Designing a minibinder against an Activator of Hsp90 ATPase homologue domain

A tryptophan on a strand near the target's N terminus marks this site, alongside a largely hydrophobic helix face and a C-terminal loop. The target is an Activator of Hsp90 ATPase homologue 1/2-like C-terminal domain-containing protein, possibly just one domain of it. All structures and binding outcomes here are computed, and none comes from an assay.

Target sequence: MKTITWKIHLKSNPNDVFDLLVTSEGRSKFWSEKATEEDGVIHFLFPNGQTYDGRILKKVHNKEFHLDYFDSVVKFQLEQAENDGTDLTLINENVPESNFLEVHAGWISVLMNLKAVADFQCDLRNHDPKRTWNQGYADN

Starting binder, 63 residues: MSEAQEAVALFLEKLRKSVKGEKGAEGKLEIFREKLKDHTDEEDLIKLADELSEEILEEVRKR

Structure prediction before any mutation:
């Protein structure tokens, strides 16, 4: 089991970034086609039809958002940046070695989509079930 | 190559497929692929990926 860590800077303030992570509408703009929430569980639907039901593990307003995600643990940590904006850390713990490289690279695509929505109000995703990570695309 | 370098390299390969035929985006991607070879520190790689996303976003928005 391995751990992934990525850090990015976002021009958006922590409140706006947090709302993108913790709301169904926000998650649907960068992370998945749908990401509805019911009884502390997020129901993800991805462009290729894949689904996952992930329980929220921790939610600290504008600071932390943790969830169960494909039998791993995903943690988002937000800090107010010194020069304005948000410094976001993504940590994905308990990633199987067999798909570590694909998951590691896949998070870069998700974070690129997040930056696009947060800082540029732009959706980079192709929304095509035949142009997902399964077919080697990054814009999904 | 470090694990972070391998992940960035795979992402860039997928991104090339995603922007195929978009001349401005392909040019910027080529520049970033060369920069990857010179960056071995994880913090520098994260910074490089962040800069790439901004530049690619600008090229995609121009269409």
């Amino acid at each position: 089991m391995k751990t992934i860590t990525w850090k990015i800077h976002l021009k958006s303030n922590p409140n706006d970034v947090f709302d993108l992570l913790v709301t169904s509408e926000g998650r649907s703009k960068f992370w998945s086609e749908k990401a509805t929430e019911e009884d502390g569980v997020i129901h993800f639907l991805f462009p290729n039809g894949q689904t996952y039901d992930g329980r929220i593990l921790k939610k600290v307003h504008n600071k932390e958002f943790h969830l169960d995600y494909f039998d791993s643990v995903v943690k988002f940590q937000l800090e107010q940046a010194e020069n304005d904006g948000t410094d976001l850390t993504l940590i994905n713990e308990n990633v199987p070695e067999s798909n570590f490289l694909e998951v590691h690279a896949g998070w870069i695509s998700v974070l690129m989509n997040l930056k696009a929505v947060a800082d540029f109000q732009c959706d980079l995703r192709n929304h095509d079930p035949k142009r997902t990570w399964n077919q080697g695309y990054a814009d999904n | 190559m470090s694990e972070a370098q391998e992940a960035v390299a795979l992402f860039l390969e997928k991104l090339r497929k995603s922007v195929k035929g978009e001349k401005g985006a392909e040019g910027k991607l080529e520049i970033f692929r060369e920069k990857l070879k010179d960056h071995t520190d994880e913090e520098d790689l994260i910074k490089l990926a962040d800069e790439l996303s901004e530049e690619i976003l600008e090229e995609v928005r121009k269409r």

In the starting model, the binder's first helix lies along the target helix from F100 to M112 and reaches the target loop at Q135 to D139. Its third helix meets the tryptophan, target W6, along with target M112, K115 and F120.

Trial 1. R61K changes an arginine near the end of the binder's third helix that only grazes target F120 and C122. The change is predicted to help binding and is carried forward. The lysine makes no lasting target contact, and binder S53 stops packing against target M112, so the contacts do not explain the gain.

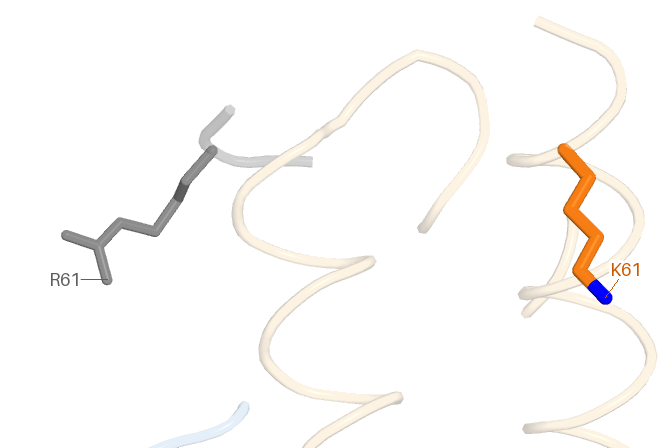
R61K with the old binder overlaid on the new pose, the old side chain in gray and the new in orange; target residues, blue in close-ups, are too distant to be drawn. Dashes in these pictures mark polar contacts in a single prediction; the text counts only contacts that most of the models share.

Trial 2. K28L replaces a lysine in the binder's second helix that hydrogen bonds to the backbone of target D123 and R125. For K28L, the model expects binding to fall, and the lysine stays. Leucine finds no regular partner on the target. Its side chain cannot donate hydrogen bonds, which probably accounts for the loss.

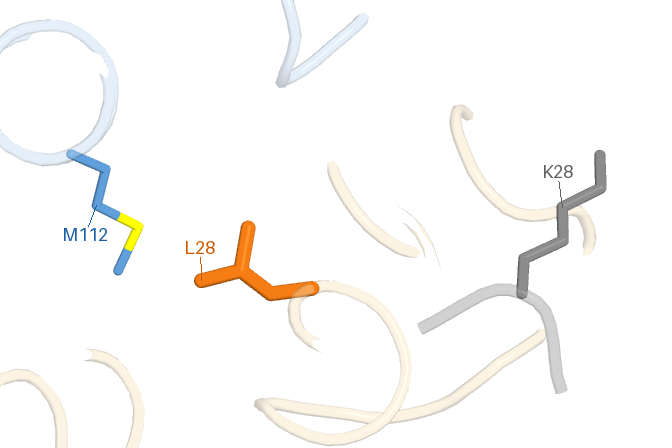
K28L with target M112, the old binder overlaid on the new pose.

Trial 3. F11N alters the binder's first helix, where the phenylalanine rests against target I108, S109, M112 and A138. Checked in silico, it looks like a large downgrade and is dropped. The variant cannot be placed reliably on the target. A small polar amide likely fails to cover the hydrophobic surface that the ring buries.

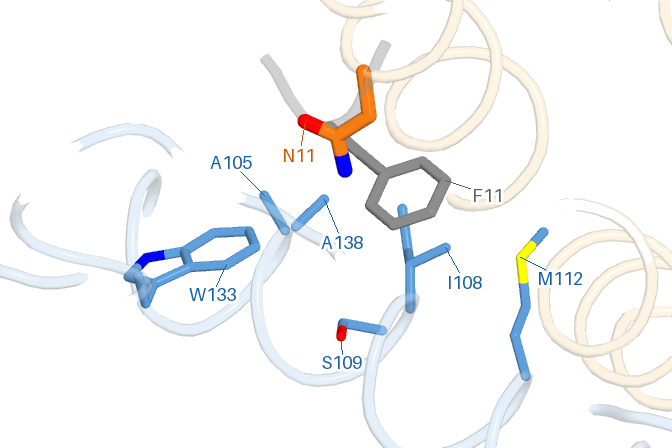
F11N overlaid on the earlier design's pose, with target A105, I108, S109, M112, W133 and A138.

Trial 4. K28V+E42W replaces the binder lysine that bonds to target D123 and R125, plus a third-helix glutamate with no consistent target contact. Edited this way, the binder is expected to bind much less strongly, so neither change is kept. No dependable pose emerges. Lost hydrogen bonds or the bulky indole could be responsible, and the trial cannot separate them.

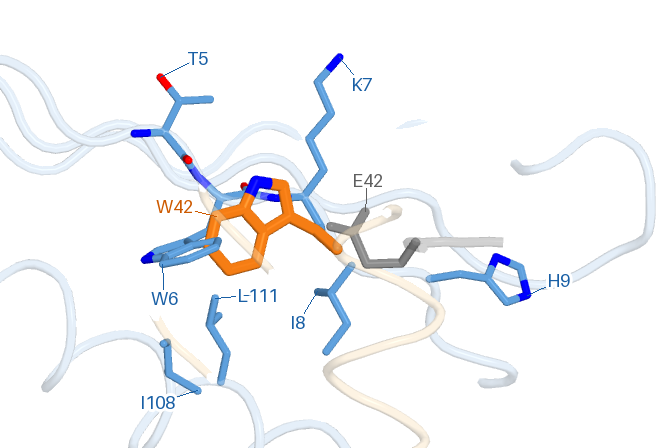
E42W overlaid on the earlier design's pose, with target T5 to H9, I108 and L111.

Trial 5. A7V enlarges an alanine in the binder's first helix that sits against target W6, H104 and A105. Predicted binding goes down sharply, and the alanine stays. The model settles on no trustworthy arrangement of the complex. The space may be too tight for a branched side chain, and valine also suits a helix less well.

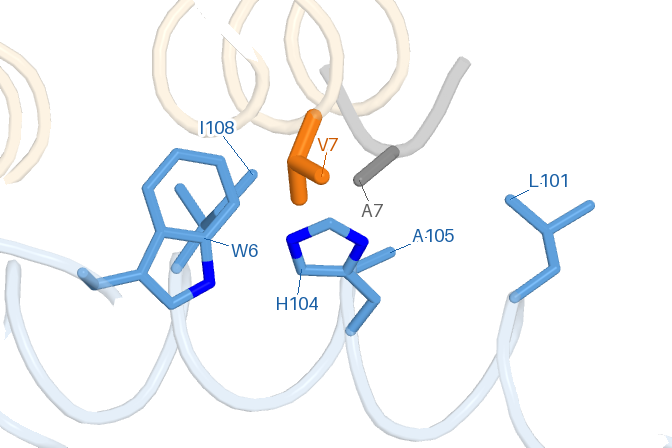
A7V overlaid on the earlier design's pose, with target W6, L101, H104, A105 and I108.

Trial 6. E42R reverses the charge of binder E42, which has no stable target partner. The variant is predicted to bind far worse and is set aside. Its pose is too uncertain to yield contacts. One possibility is that a long positive side chain is unwelcome near the strand carrying target K7.

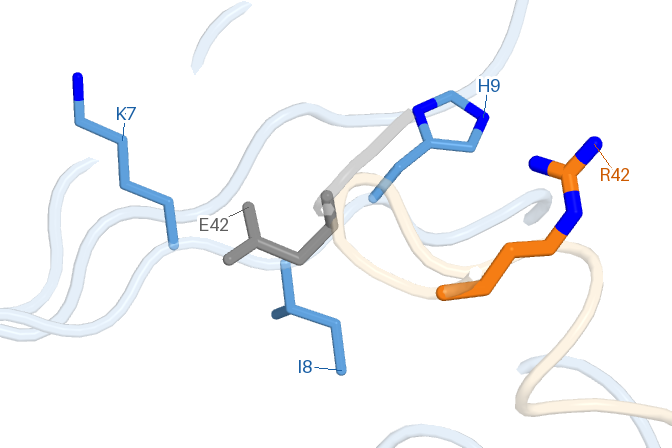
E42R overlaid on the earlier design's pose, with target K7, I8 and H9.

Trial 7. S18T+A49V changes the binder's first and third helices. The serine hydrogen bonds to the backbone of target A138 and D139 and also bonds to and packs against D139 itself, while the alanine just brushes target M112. The pair helps predicted binding greatly and joins R61K in the best design so far. Threonine keeps only the bond to target A138, and valine packs against target W6. Binder V8 now meets W6 too, and binder S53 and I56 meet target M112. Binder A7 loses target W6 and A105, and binder K14 loses its salt bridge to target E102. Broader hydrophobic packing plausibly outweighs the lost polar contacts, though neither change can be credited alone.

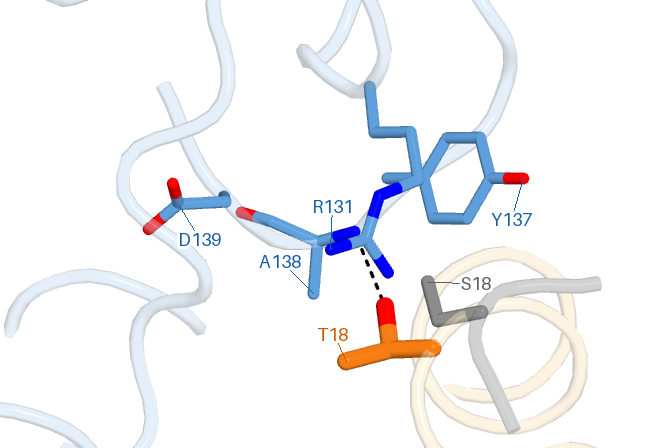
S18T with target R131, Y137, A138 and D139.

Trial 8. L29I+E42R changes a leucine in the binder's second helix with no lasting target contact, and the glutamate that now skims target T5, W6 and H104. The model expects binding to fall steeply, and both are discarded. Isoleucine also leaves the target alone, while arginine hydrogen bonds to the backbone of target T5. Binder A7, F11 and K14 gain contacts with target A105, W133 and E102, respectively, which leaves the decline unexplained.

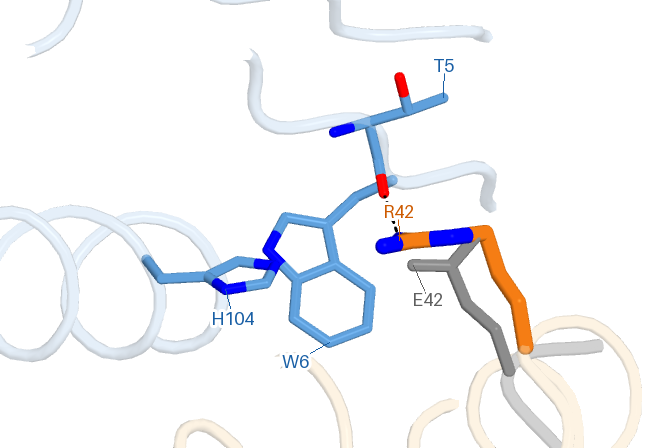
E42R, from the pair with L29I, beside target T5, W6 and H104.

Trial 9. E42R is now made alone on the best design so far, replacing the glutamate that lightly touches target T5, W6 and H104. In silico it looks like a major downgrade and is not kept. Arginine again bonds to the target T5 backbone. Binder K14 trades target W133 for E102, and binder K17 slips off target G136. A looser hold on that loop may contribute, and the penalty evidently does not require L29I.

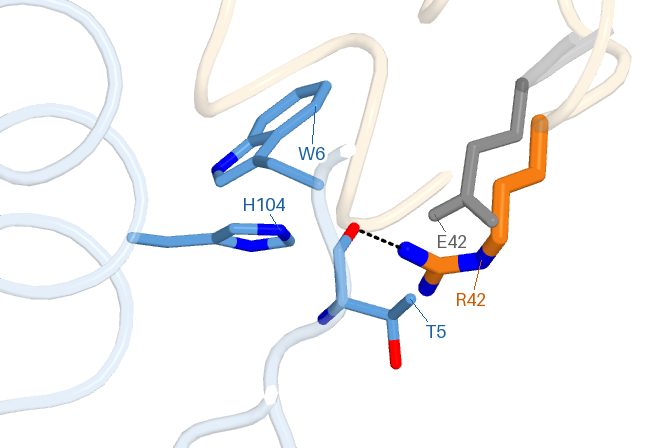
E42R with target T5, W6 and H104.

Trial 10. A4E replaces an alanine early in the binder's first helix that only just reaches target W6. With this change the binder is predicted to bind much less strongly, so alanine remains. Glutamate lies against target W6 and H104, but binder V8 and V49 lose W6, and binder S53 loses target M112. The charged side chain seems to displace better hydrophobic partners of the tryptophan.

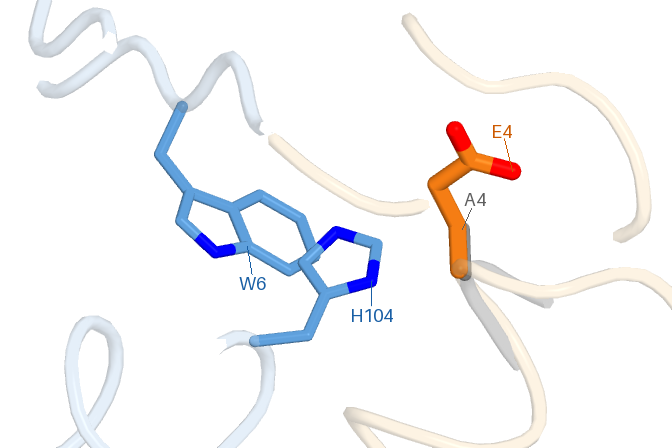
A4E with target W6 and H104.

Trial 11. K20E reverses the charge of a binder loop lysine with no persistent target contact. Computed binding goes down a long way, and the change is dropped. Glutamate has no partner either, and the new packing of binder A7 on target A105 and binder F11 on target W133 does not explain the result. Longer-range electrostatics or altered loop behaviour might.

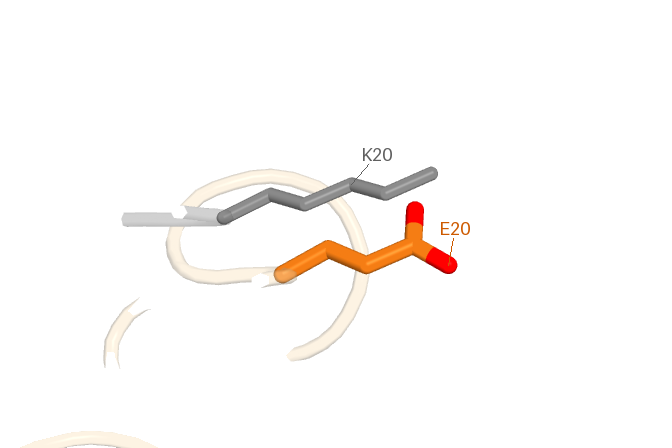
K20E, with no target residue near enough to draw.

Trial 12. K20E+D44S combines that reversal with a change early in the binder's third helix; neither original residue steadily touches the target. The variant binds worse in the model and is set aside. Neither new residue engages the target. Binder A7 gains target A105 and binder V49 gains target I108, while binder V8 loses target W6. The loss is milder than with K20E alone, so D44S may compensate in part.

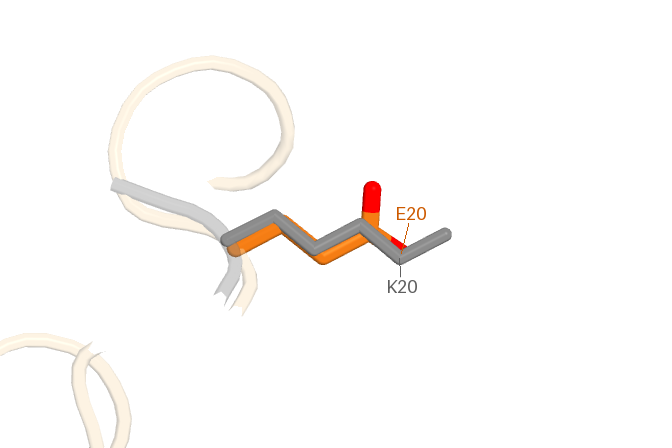
K20E, from the pair with D44S, with no target residue in drawing range.

Trial 13. E22I puts a hydrophobic residue in place of a binder loop glutamate that has no regular target partner. The change is about neutral for predicted binding and is not carried forward. Isoleucine also stays off the interface, although binder E43 gains a salt bridge to target K7. This position probably contributes little.

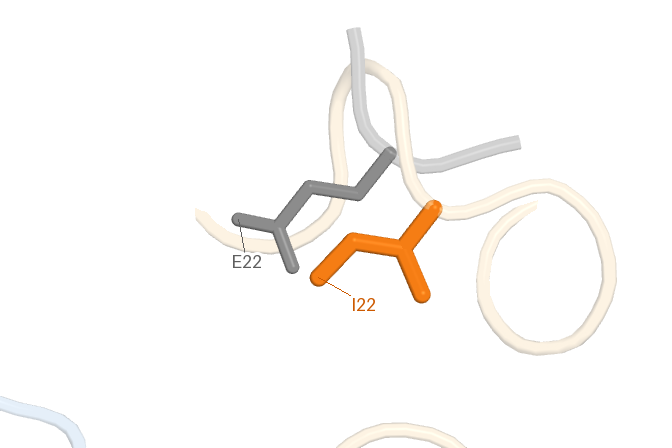
E22I, with no target residue close enough to show.

Trial 14. K14T+E58D shortens two binder side chains. The first-helix lysine lies along target W133, G136, Y137 and A138 and has hydrogen bonds to the backbone of W133 and A138; the third-helix glutamate rests on target F120. The model expects binding to fall heavily, and neither change stays. Threonine retains the packing without those bonds, aspartate hardly reaches target F120, and binder K17 loses target Q135 to Y137. A weakened grip on the loop is a likely cause, but E58D may share the blame.

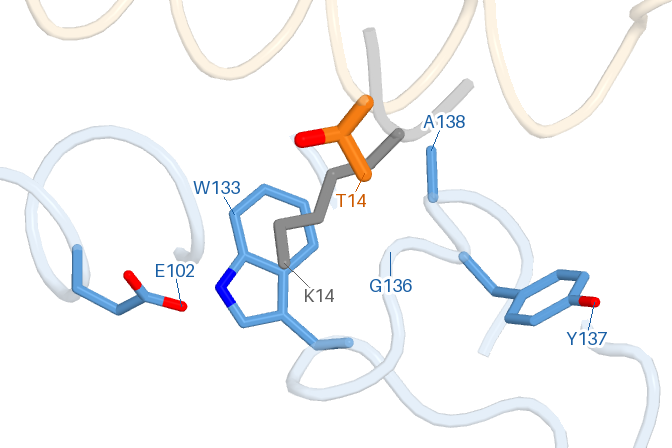
K14T with target E102, W133, G136, Y137 and A138.

Trial 15. I56A trims an isoleucine in the binder's third helix that presses against target M112. Checked computationally, it looks like a large downgrade, and isoleucine is retained. Alanine scarcely reaches the methionine, and binder V49 loses target W6, although binder A7 and K14 recover their earlier contacts. Covering target M112 appears to need more nonpolar bulk than a methyl group offers.

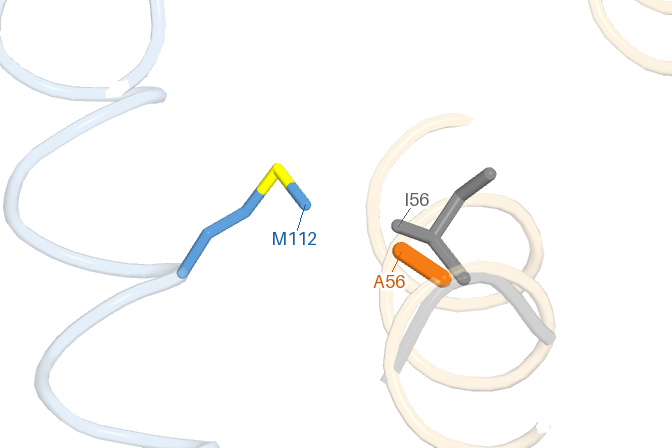
I56A with target M112.

Trial 16. E42L makes the binder glutamate that grazes target T5, W6 and H104 hydrophobic. So edited, the binder is expected to bind less strongly, and glutamate stays. Leucine packs against target W6, but binder V49 loses that contact and binder E58 loses target F120. As with A4E, a new partner for the tryptophan may come at the expense of an existing one.

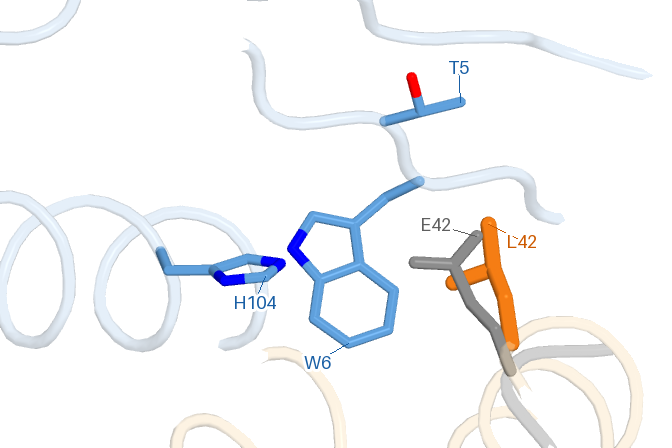
E42L with target T5, W6 and H104.

Trial 17. E42R+L52A changes the same glutamate, at the edge of target T5, W6 and H104, and a leucine in the binder's third helix with no sustained target contact. Modelled binding goes down markedly, and both are dropped. Arginine bonds to the target T5 backbone, and alanine finds no partner. Binder K14 again exchanges target W133 for E102, and binder K17 loses target G136. This resembles E42R alone, so the effect of L52A is unclear.

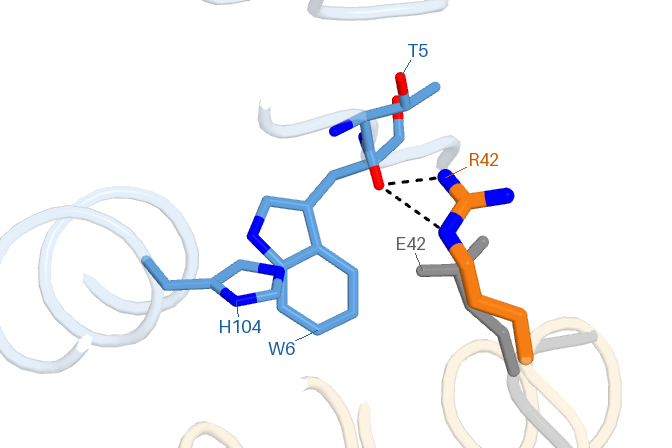
E42R, from the pair with L52A, beside target T5, W6 and H104.

The best design overall is that of trial 7, carrying R61K+S18T+A49V. It is predicted to bind far better than the starting design, with a confidently modelled interface.

Final binder: MSEAQEAVALFLEKLRKTVKGEKGAEGKLEIFREKLKDHTDEEDLIKLVDELSEEILEEVKKR

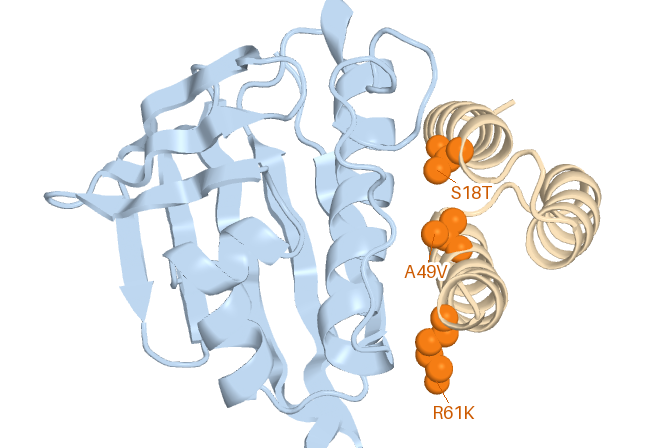
The whole final complex, with the target in pale blue, the binder in pale orange and the changed side chains T18, V49 and K61 as orange spheres.

The predictions favor a binder that covers target W6 and the helix face around M112 with well-fitted nonpolar side chains. That means a large hydrophobic residue such as phenylalanine at binder position 11 and aliphatic bulk at 56, supported by binder L10, L15 and L57. Binder V8, I46 and V49 cover the tryptophan, with V49 tested only together with T18. Nearby, alanine is favored over glutamate at binder position 4 and over valine at 7.

Among the polar contacts, the favored design holds the backbone of the target's C-terminal loop through binder K14, K17 and T18. It also pairs binder D50 and E54 with target K115, and binder E3 with target K2, though these acidic residues are untested. Lysine is preferred at binder positions 20, 28 and 61, and glutamate at 42, even though none has a steady target contact in the final model.

The predictions argue against shrinking the hydrophobic anchors, loosening the hold on the loop, placing arginine at binder position 42, or adding side chains that compete for target W6. A new contact alone is a poor guide, since several variants gain one while their predicted binding falls.